Scientist: The target is a winged helix-turn-helix transcriptional regulator from an unclassified Streptomyces, possibly just one domain: MPEEVEEARRQMCRVLTTISGRWKMEILRLLNERTHRFGEFRHEIPQVTQHMLTKQLRELESDGLMDRTVYAEVSPRVESTLTDKARSP

The starting design is a 91-residue minibinder: MSMEEILKRIFEAVLKVKSKEDEEKLLEEIKDPLLRALAKALISYANIDDEEVDFNKDNVIAYFEKKKAEEKDPIYRLGFQILIEVLEELL

A model of the two together, with the target as the first chain:
């Protein structure tokens, strides 16, 4: 099943790469509206798993598109906010 | 239909799947059995439950090896096999 299956494998690889980017786009869209906490993302994108969301948030932070802020309080909270680099319409 | 348009259609459809009913509607719309199988595998990956799987490479692959083994339809098994091979490369 050589050529057709290999093309299917390439299509799958492209889609998995694109899906990762699509969830980043959805996360960025939400952050463009307001700051979000982790649970708020889960509510807005219920189909994303907790692991996948964590991965996407880390990648956005690594790319300089998102900042994470930890407030030192009795019950610490962590907020995710767009950087100026990511705020282009 | 170009490869880019096929990928875009699958991508957009997977992001819209929120329920079993959405999944069934999407799969019925895909006439190519191989593309349908790819879509089913992608939906399963996107909706993997963190509470069922400690999410790391070996566990995710084992999860989908089990899904493949449970699948009676040969084309859907092929879809899961392709997913497993891609995950081994990407993860």
């Amino acid at each position: 099943m050589p050529e057709e299956v290999e093309e299917a494998r390439r299509q799958m690889c492209r889609v998995l790469t694109t899906i990762s980017g699509r969830w980043k786009m959805e996360i960025l869209r939400l952050l463009n509206e307001r700051t979000h906490r982790f649970g708020e993302f889960r509510h807005e994108i219920p189909q994303v798993t907790q692991h996948m969301l964590t991965k996407q948030l880390r990648e956005l932070e690594s790319d300089g598109l998102m900042d994470r802020t930890v407030y030192a309080e009795v019950s610490p909270r962590v907020e995710s906010t767009l950087t100026d680099k990511a705020r282009s319409p | 239909m170009s490869m880019e348009e096929i990928l875009k259609r699958i991508f957009e459809a997977v992001l819209k799947v929120k329920s079993k009913e959405d999944e069934e509607k999407l799969l019925e719309e895909i006439k190519d059995p191989l593309l349908r199988a790819l879509a089913k595998a992608l939906i399963s990956y996107a909706n993997i439950d963190d509470e069922e799987v400690d999410f790391n490479k070996d566990n995710v692959i084992a999860y989908f090896e089990k899904k493949k083994a449970e699948e009676k339809d040969p084309i859907y098994r092929l879809g899961f096999q392709i997913l497993i091979e891609v995950l081994e490369e990407l993860l």

How does it sit?

Colleague: It has no reliable placement on the target. Every structure and outcome here is computed, and none is measured in an experiment.

Scientist: We compare each step with the reference, the best design so far. What about M3→K in the binder's first helix, where methionine has no settled contacts?

Colleague: It is expected to help, and becomes the reference. The binder now has a defined pose, with K3 against target Q11, though one contact hardly explains that.

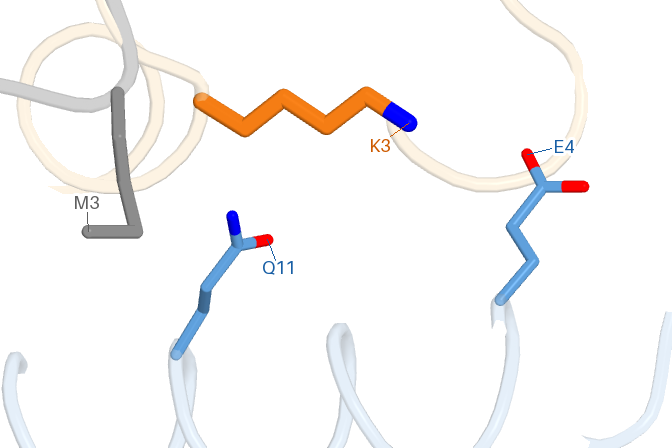
M3→K near target E4 and Q11, with the old binder overlaid on the new pose; old side chains are gray, new ones orange and target residues blue. Throughout, dashed lines are the polar contacts of just the one model drawn; the text counts only contacts that most of the models share.

Scientist: Next is K3→T + E52→Q + I82→D. K3 touches target Q11, loop residue E52 has no steady partner, and I82 in helix 5 rests on target V5, A8 and R9.

Colleague: Together they are expected to hurt badly. The pose becomes uncertain. Putting a charge on a largely hydrophobic patch may be costly, but I82→D isn't isolated.

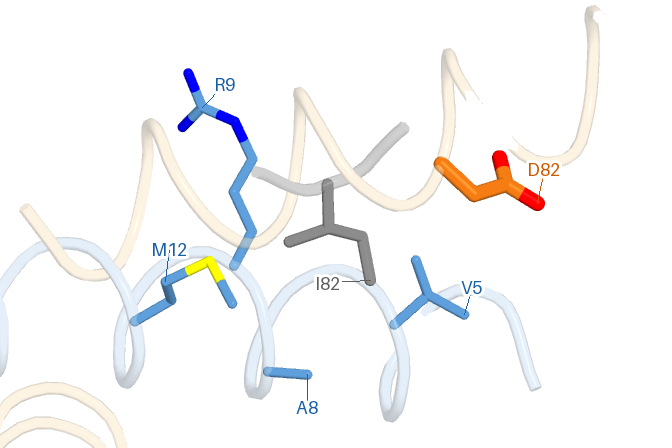
I82→D overlaid on the earlier pose, beside target V5, A8, R9 and M12.

Scientist: And E4→F in helix 1? The binder's glutamate forms a salt bridge with target R14.

Colleague: That is expected to help, so it carries forward. F4 lies against target R14, V15 and T18, and binder D50 gains a hydrogen bond to target Q50. The ring's nonpolar coverage apparently outweighs losing this salt bridge and another between binder E85 and target R9.

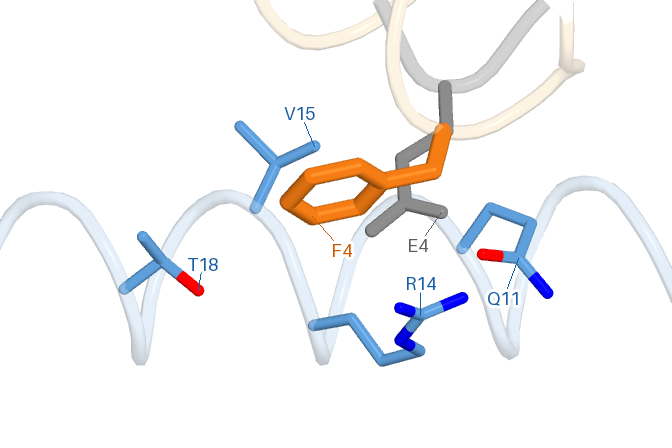
E4→F with target Q11, R14, V15 and T18.

Scientist: What about L34→Y, where the leucine in helix 3 touches target E4 and A8?

Colleague: It is expected to hurt severely, leaving no dependable pose. The larger ring may fit poorly in this version of the binder.

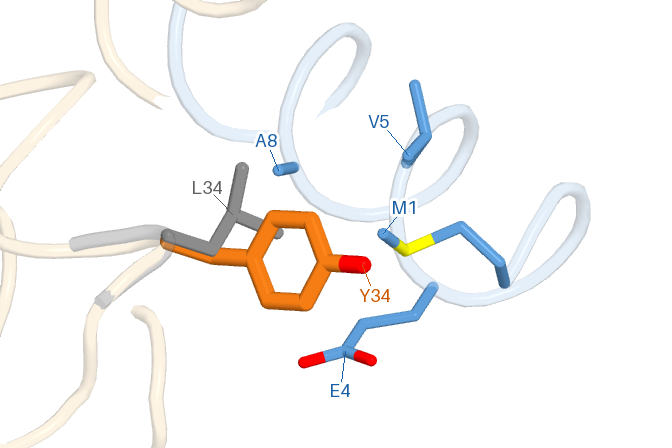
L34→Y overlaid on the earlier pose, near target M1, E4, V5 and A8.

Scientist: V86 in helix 5 contacts target R9, M12 and C13. What does V86→A do?

Colleague: Expect it to hurt. Alanine keeps M12 and C13 but loses R9, probably because it fills less space than valine.

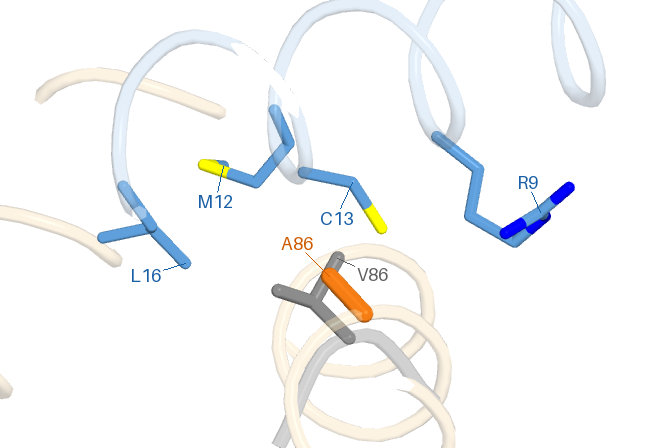
V86→A with target R9, M12, C13 and L16.

Scientist: Now L34→Y + F55→E + F80→Y. L34 meets target E4 and A8, and F80 has no steady partner. Loop residue F55 lies on target H51, its backbone hydrogen-bonding to target R58.

Colleague: The combination is expected to hurt. Y34 only grazes target E4, E55 skims target T54 and R58, and Y80 stays uninvolved. Losing the ring against H51 could matter, but we can't apportion blame.

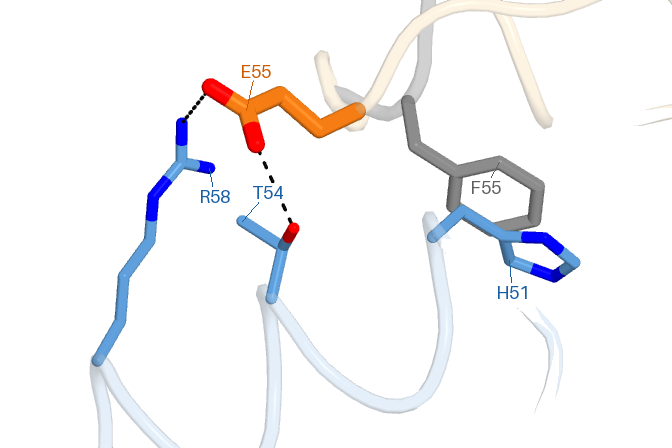
F55→E near target H51, T54 and R58, with the old binder overlaid on the new pose.

Scientist: How about D54→G, at a loop position without steady target contacts?

Colleague: This is expected to hurt. Glycine makes no contact either, but the hydrogen bonds from binder D50 to target Q50 and binder F55 to target R58 disappear. Perhaps the loop becomes looser.

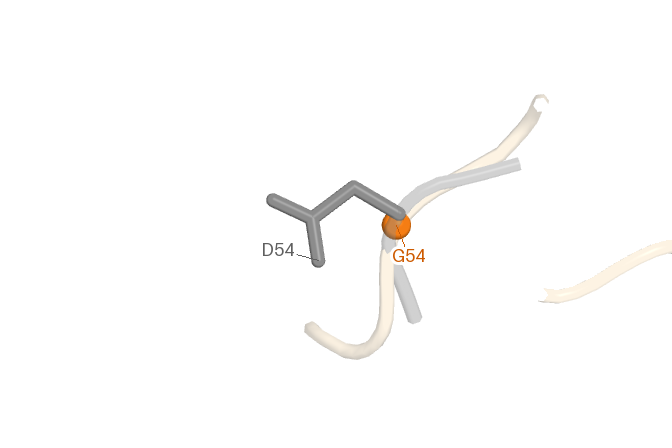
D54→G, with no target residue close enough to draw.

Scientist: L42 in helix 3 sits against target M12. What happens with L42→A?

Colleague: It is expected to hurt a great deal. The binder loses its defined placement, suggesting that M12 needs a substantial hydrophobic partner, or that leucine supports the binder's fold.

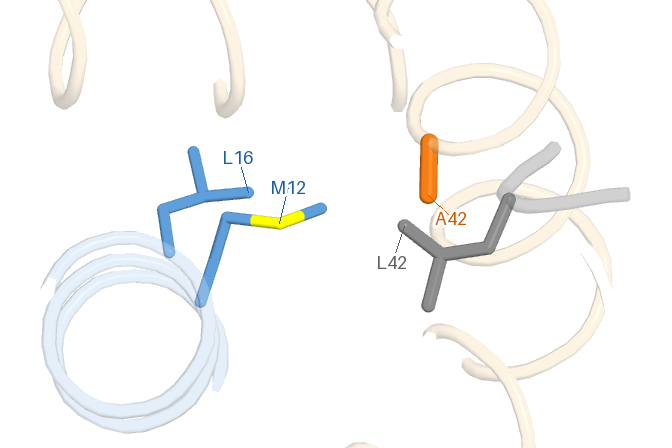
L42→A with target M12 and L16.

Scientist: Consider K8→L + L34→Y + L91→R. K8 touches target V15 near the like-charged R22, L34 meets target E4 and A8, and terminal L91 rests on target K55.

Colleague: The trio is expected to help, and all three enter the reference. L8 covers target V15 and I19, without lysine's likely repulsion. R91 forms salt bridges with target E59 and D63 and a backbone hydrogen bond to K55, despite nearby K24. Y34 merely brushes target M1, so I suspect the other two, although this step can't separate them.

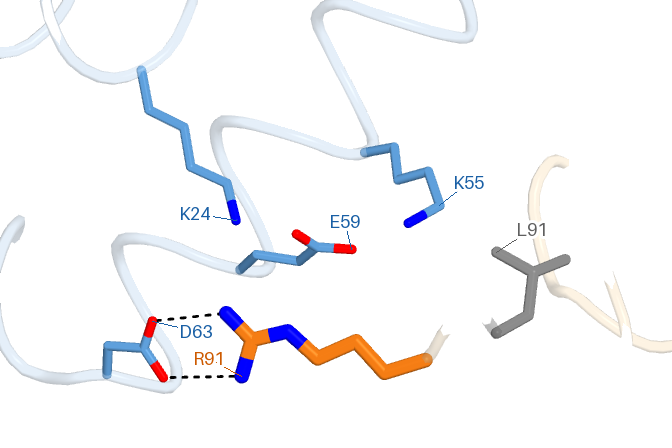
L91→R with target K24, K55, E59 and D63.

Scientist: K3 now has no steady target contact. What about K3→M, restoring the original residue?

Colleague: The reversal is expected to help, and we keep it. M3 packs against target A8 and Q11, while binder D49 gains a hydrogen bond to target Q50's backbone. Methionine failed to anchor the starting design, so its value seems to depend on the surrounding interface.

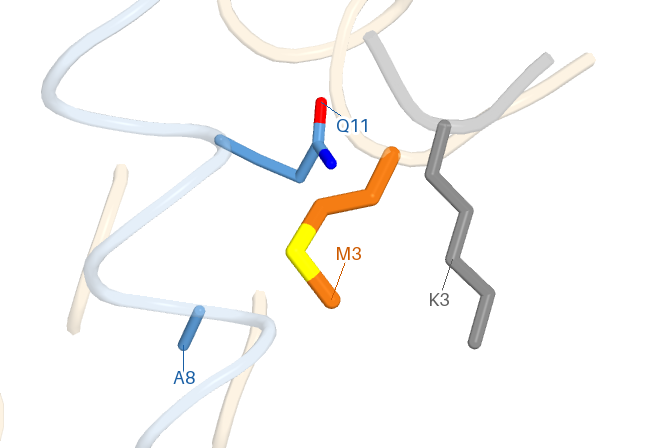
K3→M with target A8 and Q11.

Scientist: And E85→S in helix 5? In this reference, E85 again forms a salt bridge with target R9.

Colleague: That substitution is expected to hurt. Serine still touches R9 but cannot pair with its charge, which likely explains the loss.

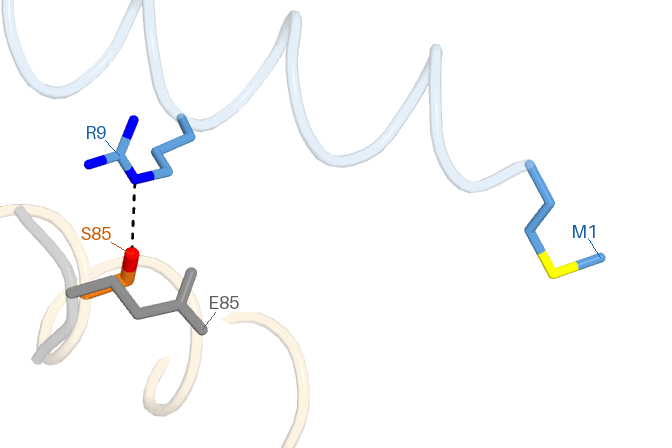
E85→S with target M1 and R9.

Scientist: F4→Y adds a hydroxyl to the ring lying on target R14 and V15. How does it fare?

Colleague: It is expected to hurt. Y4 keeps both contacts, adds target Q11 and hydrogen-bonds to target T18, so the contacts don't explain the result. Possibly the hydroxyl gives up better interactions with water.

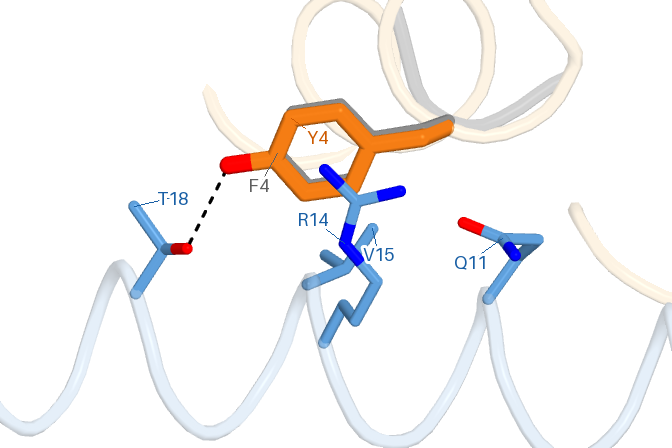
F4→Y with target Q11, R14, V15 and T18.

Scientist: Take L38→R + A46→D + D49→N, all in helix 3. L38 packs on target A8 and M12, and A46 grazes target T49 and H51. D49 touches target T49 and hydrogen-bonds to Q50 and H51.

Colleague: These are expected to hurt heavily, and no trustworthy pose remains. Charging a hydrophobic contact, crowding alanine's spot or altering those hydrogen bonds could each contribute.

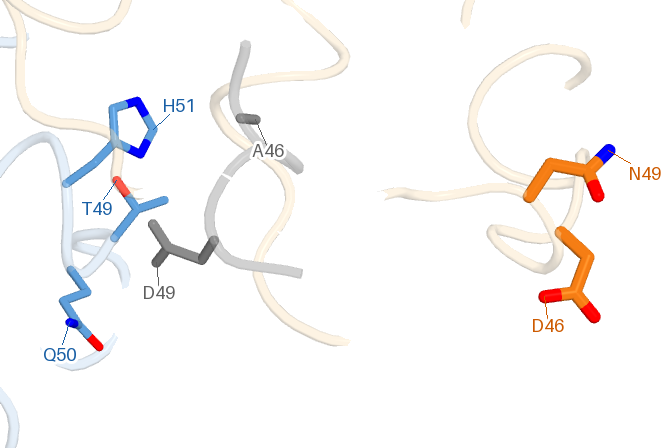
D49→N and A46→D overlaid on the earlier pose, beside target T49, Q50 and H51.

Scientist: What about F55→E alone? The ring now rests on target Q50 and H51.

Colleague: By itself, it is expected to hurt. E55 finds no steady partner, and binder D49 loses its contacts with target T49 and Q50. The ring probably helps seat this region.

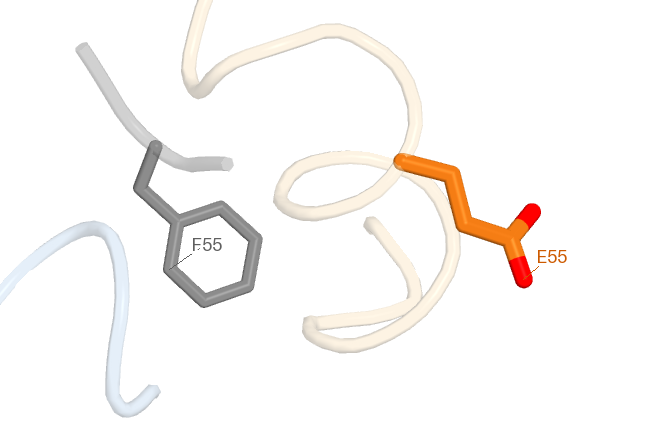
F55→E with the old binder overlaid on the new pose and no target residue close enough to draw.

Scientist: L15 in helix 1 leans on target W23. What does L15→T bring?

Colleague: It is expected to hurt considerably. T15 still touches W23 and hydrogen-bonds to target Q47's backbone, but binder D49 loses a hydrogen bond to target H51. The shorter, polar side chain may fit this spot less well.

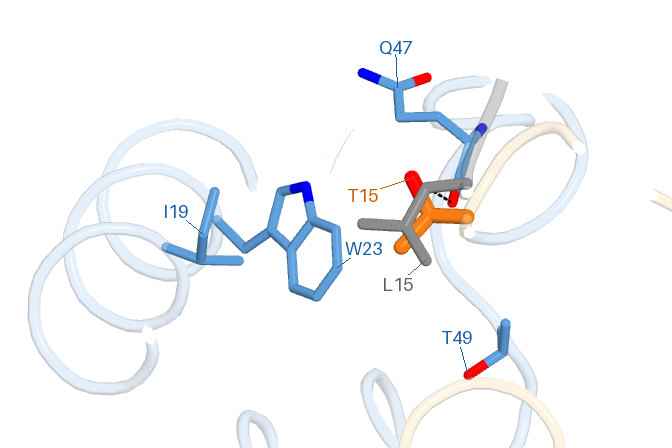
L15→T with target I19, W23, Q47 and T49.

Scientist: And L87→Q in helix 5, where leucine only brushes target L16?

Colleague: Expect that to hurt greatly. The placement becomes unreliable. So light a contact can't readily account for this; leucine may instead support the binder's core.

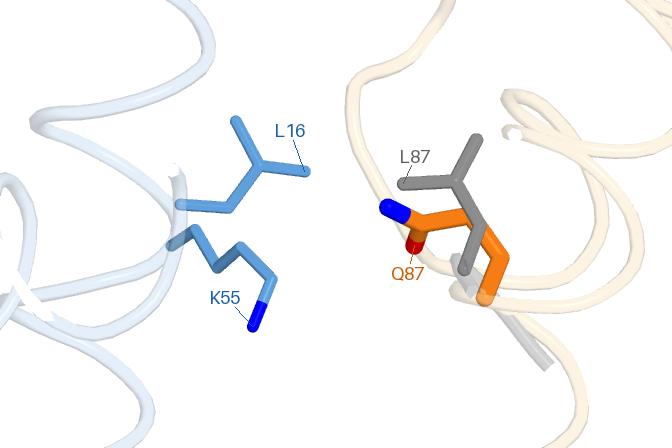
L87→Q overlaid on the earlier pose, near target L16 and K55.

Scientist: R91 currently touches target E59 and forms a salt bridge with D63, close to K24. What about R91→L?

Colleague: Going back is expected to hurt sharply. Leucine returns to target K55 and abandons the acidic pair. This isolates arginine's value, which probably comes from charge pairing.

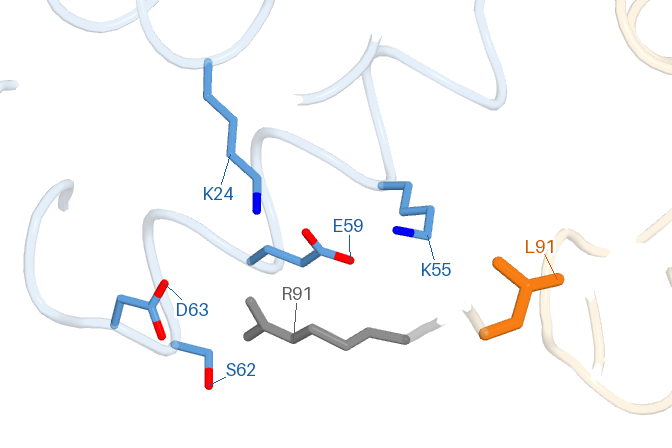
R91→L with target K24, K55, E59, S62 and D63.

Scientist: How about L15→F, at the leucine against target W23?

Colleague: It is expected to hurt substantially. F15 reaches target W23, Q47 and T49, but binder Y45 and D49 each lose a hydrogen bond to target H51. Both threonine and phenylalanine disturb bonding to H51, suggesting that leucine's size and shape matter.

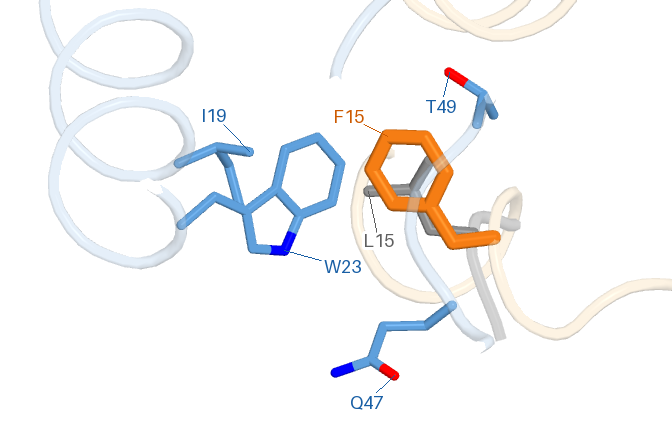
L15→F with target I19, W23, Q47 and T49.

Scientist: Then there is L35→F + D54→G + L90→I. L35 in helix 3 and D54 have no steady partners, while loop residue L90 touches target L16.

Colleague: They are expected to make little difference, so the reference stays. I90 touches target C13 as well as L16, while F35 and G54 remain uninvolved. Gains and losses elsewhere may cancel. D54→G was unfavorable alone in an earlier reference, so I wouldn't call each substitution harmless.

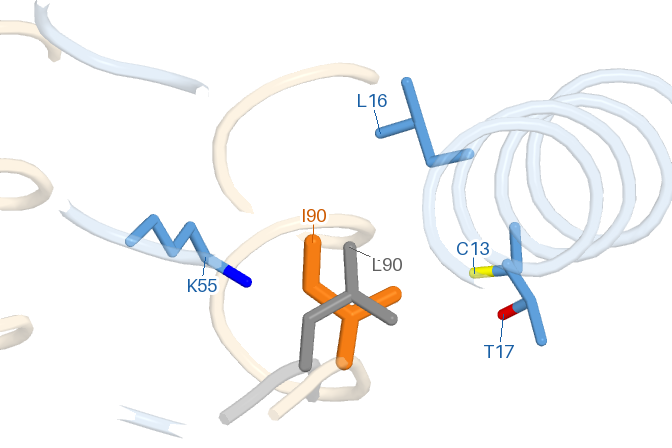
L90→I with target C13, L16, T17 and K55.

Scientist: Which design comes out best overall?

Colleague: The reference from the K3→M step, carrying E4→F + K8→L + L34→Y + L91→R relative to the start. It has a confident modelled interface and is predicted to bind far better: MSMFEILLRIFEAVLKVKSKEDEEKLLEEIKDPYLRALAKALISYANIDDEEVDFNKDNVIAYFEKKKAEEKDPIYRLGFQILIEVLEELR

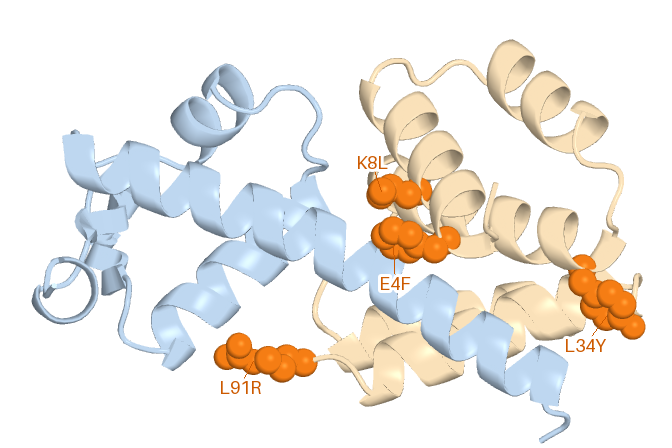
The final complex, with the target pale blue, the binder pale orange and side chains that differ from the start as orange spheres.

Scientist: So what does this target want from a binder?

Colleague: The predictions favor hydrophobic coverage of the target helix bearing A8, M12, V15, L16 and I19. The binder supplies M3, F4, L8 and F11 from helix 1, L38, L42 and Y45 from helix 3, and I82 and V86 from helix 5. They also favor leucine at binder position 15, against target W23, and at 87.

Around that patch, binder E85 and E89 pair with target R9, binder E12 with target R22, and binder R91 with target D63. Binder D49 hydrogen-bonds to target Q50 and H51, with F55's ring alongside. Of these, single substitutions support keeping E85, R91 and F55.

The predictions argue against shrinking L42 or V86, making positions 4, 55 or 87 more polar, and swapping L15 for a smaller polar residue or a bulky ring. An extra hydrogen bond is no guarantee of improvement, as Y4 and T15 show.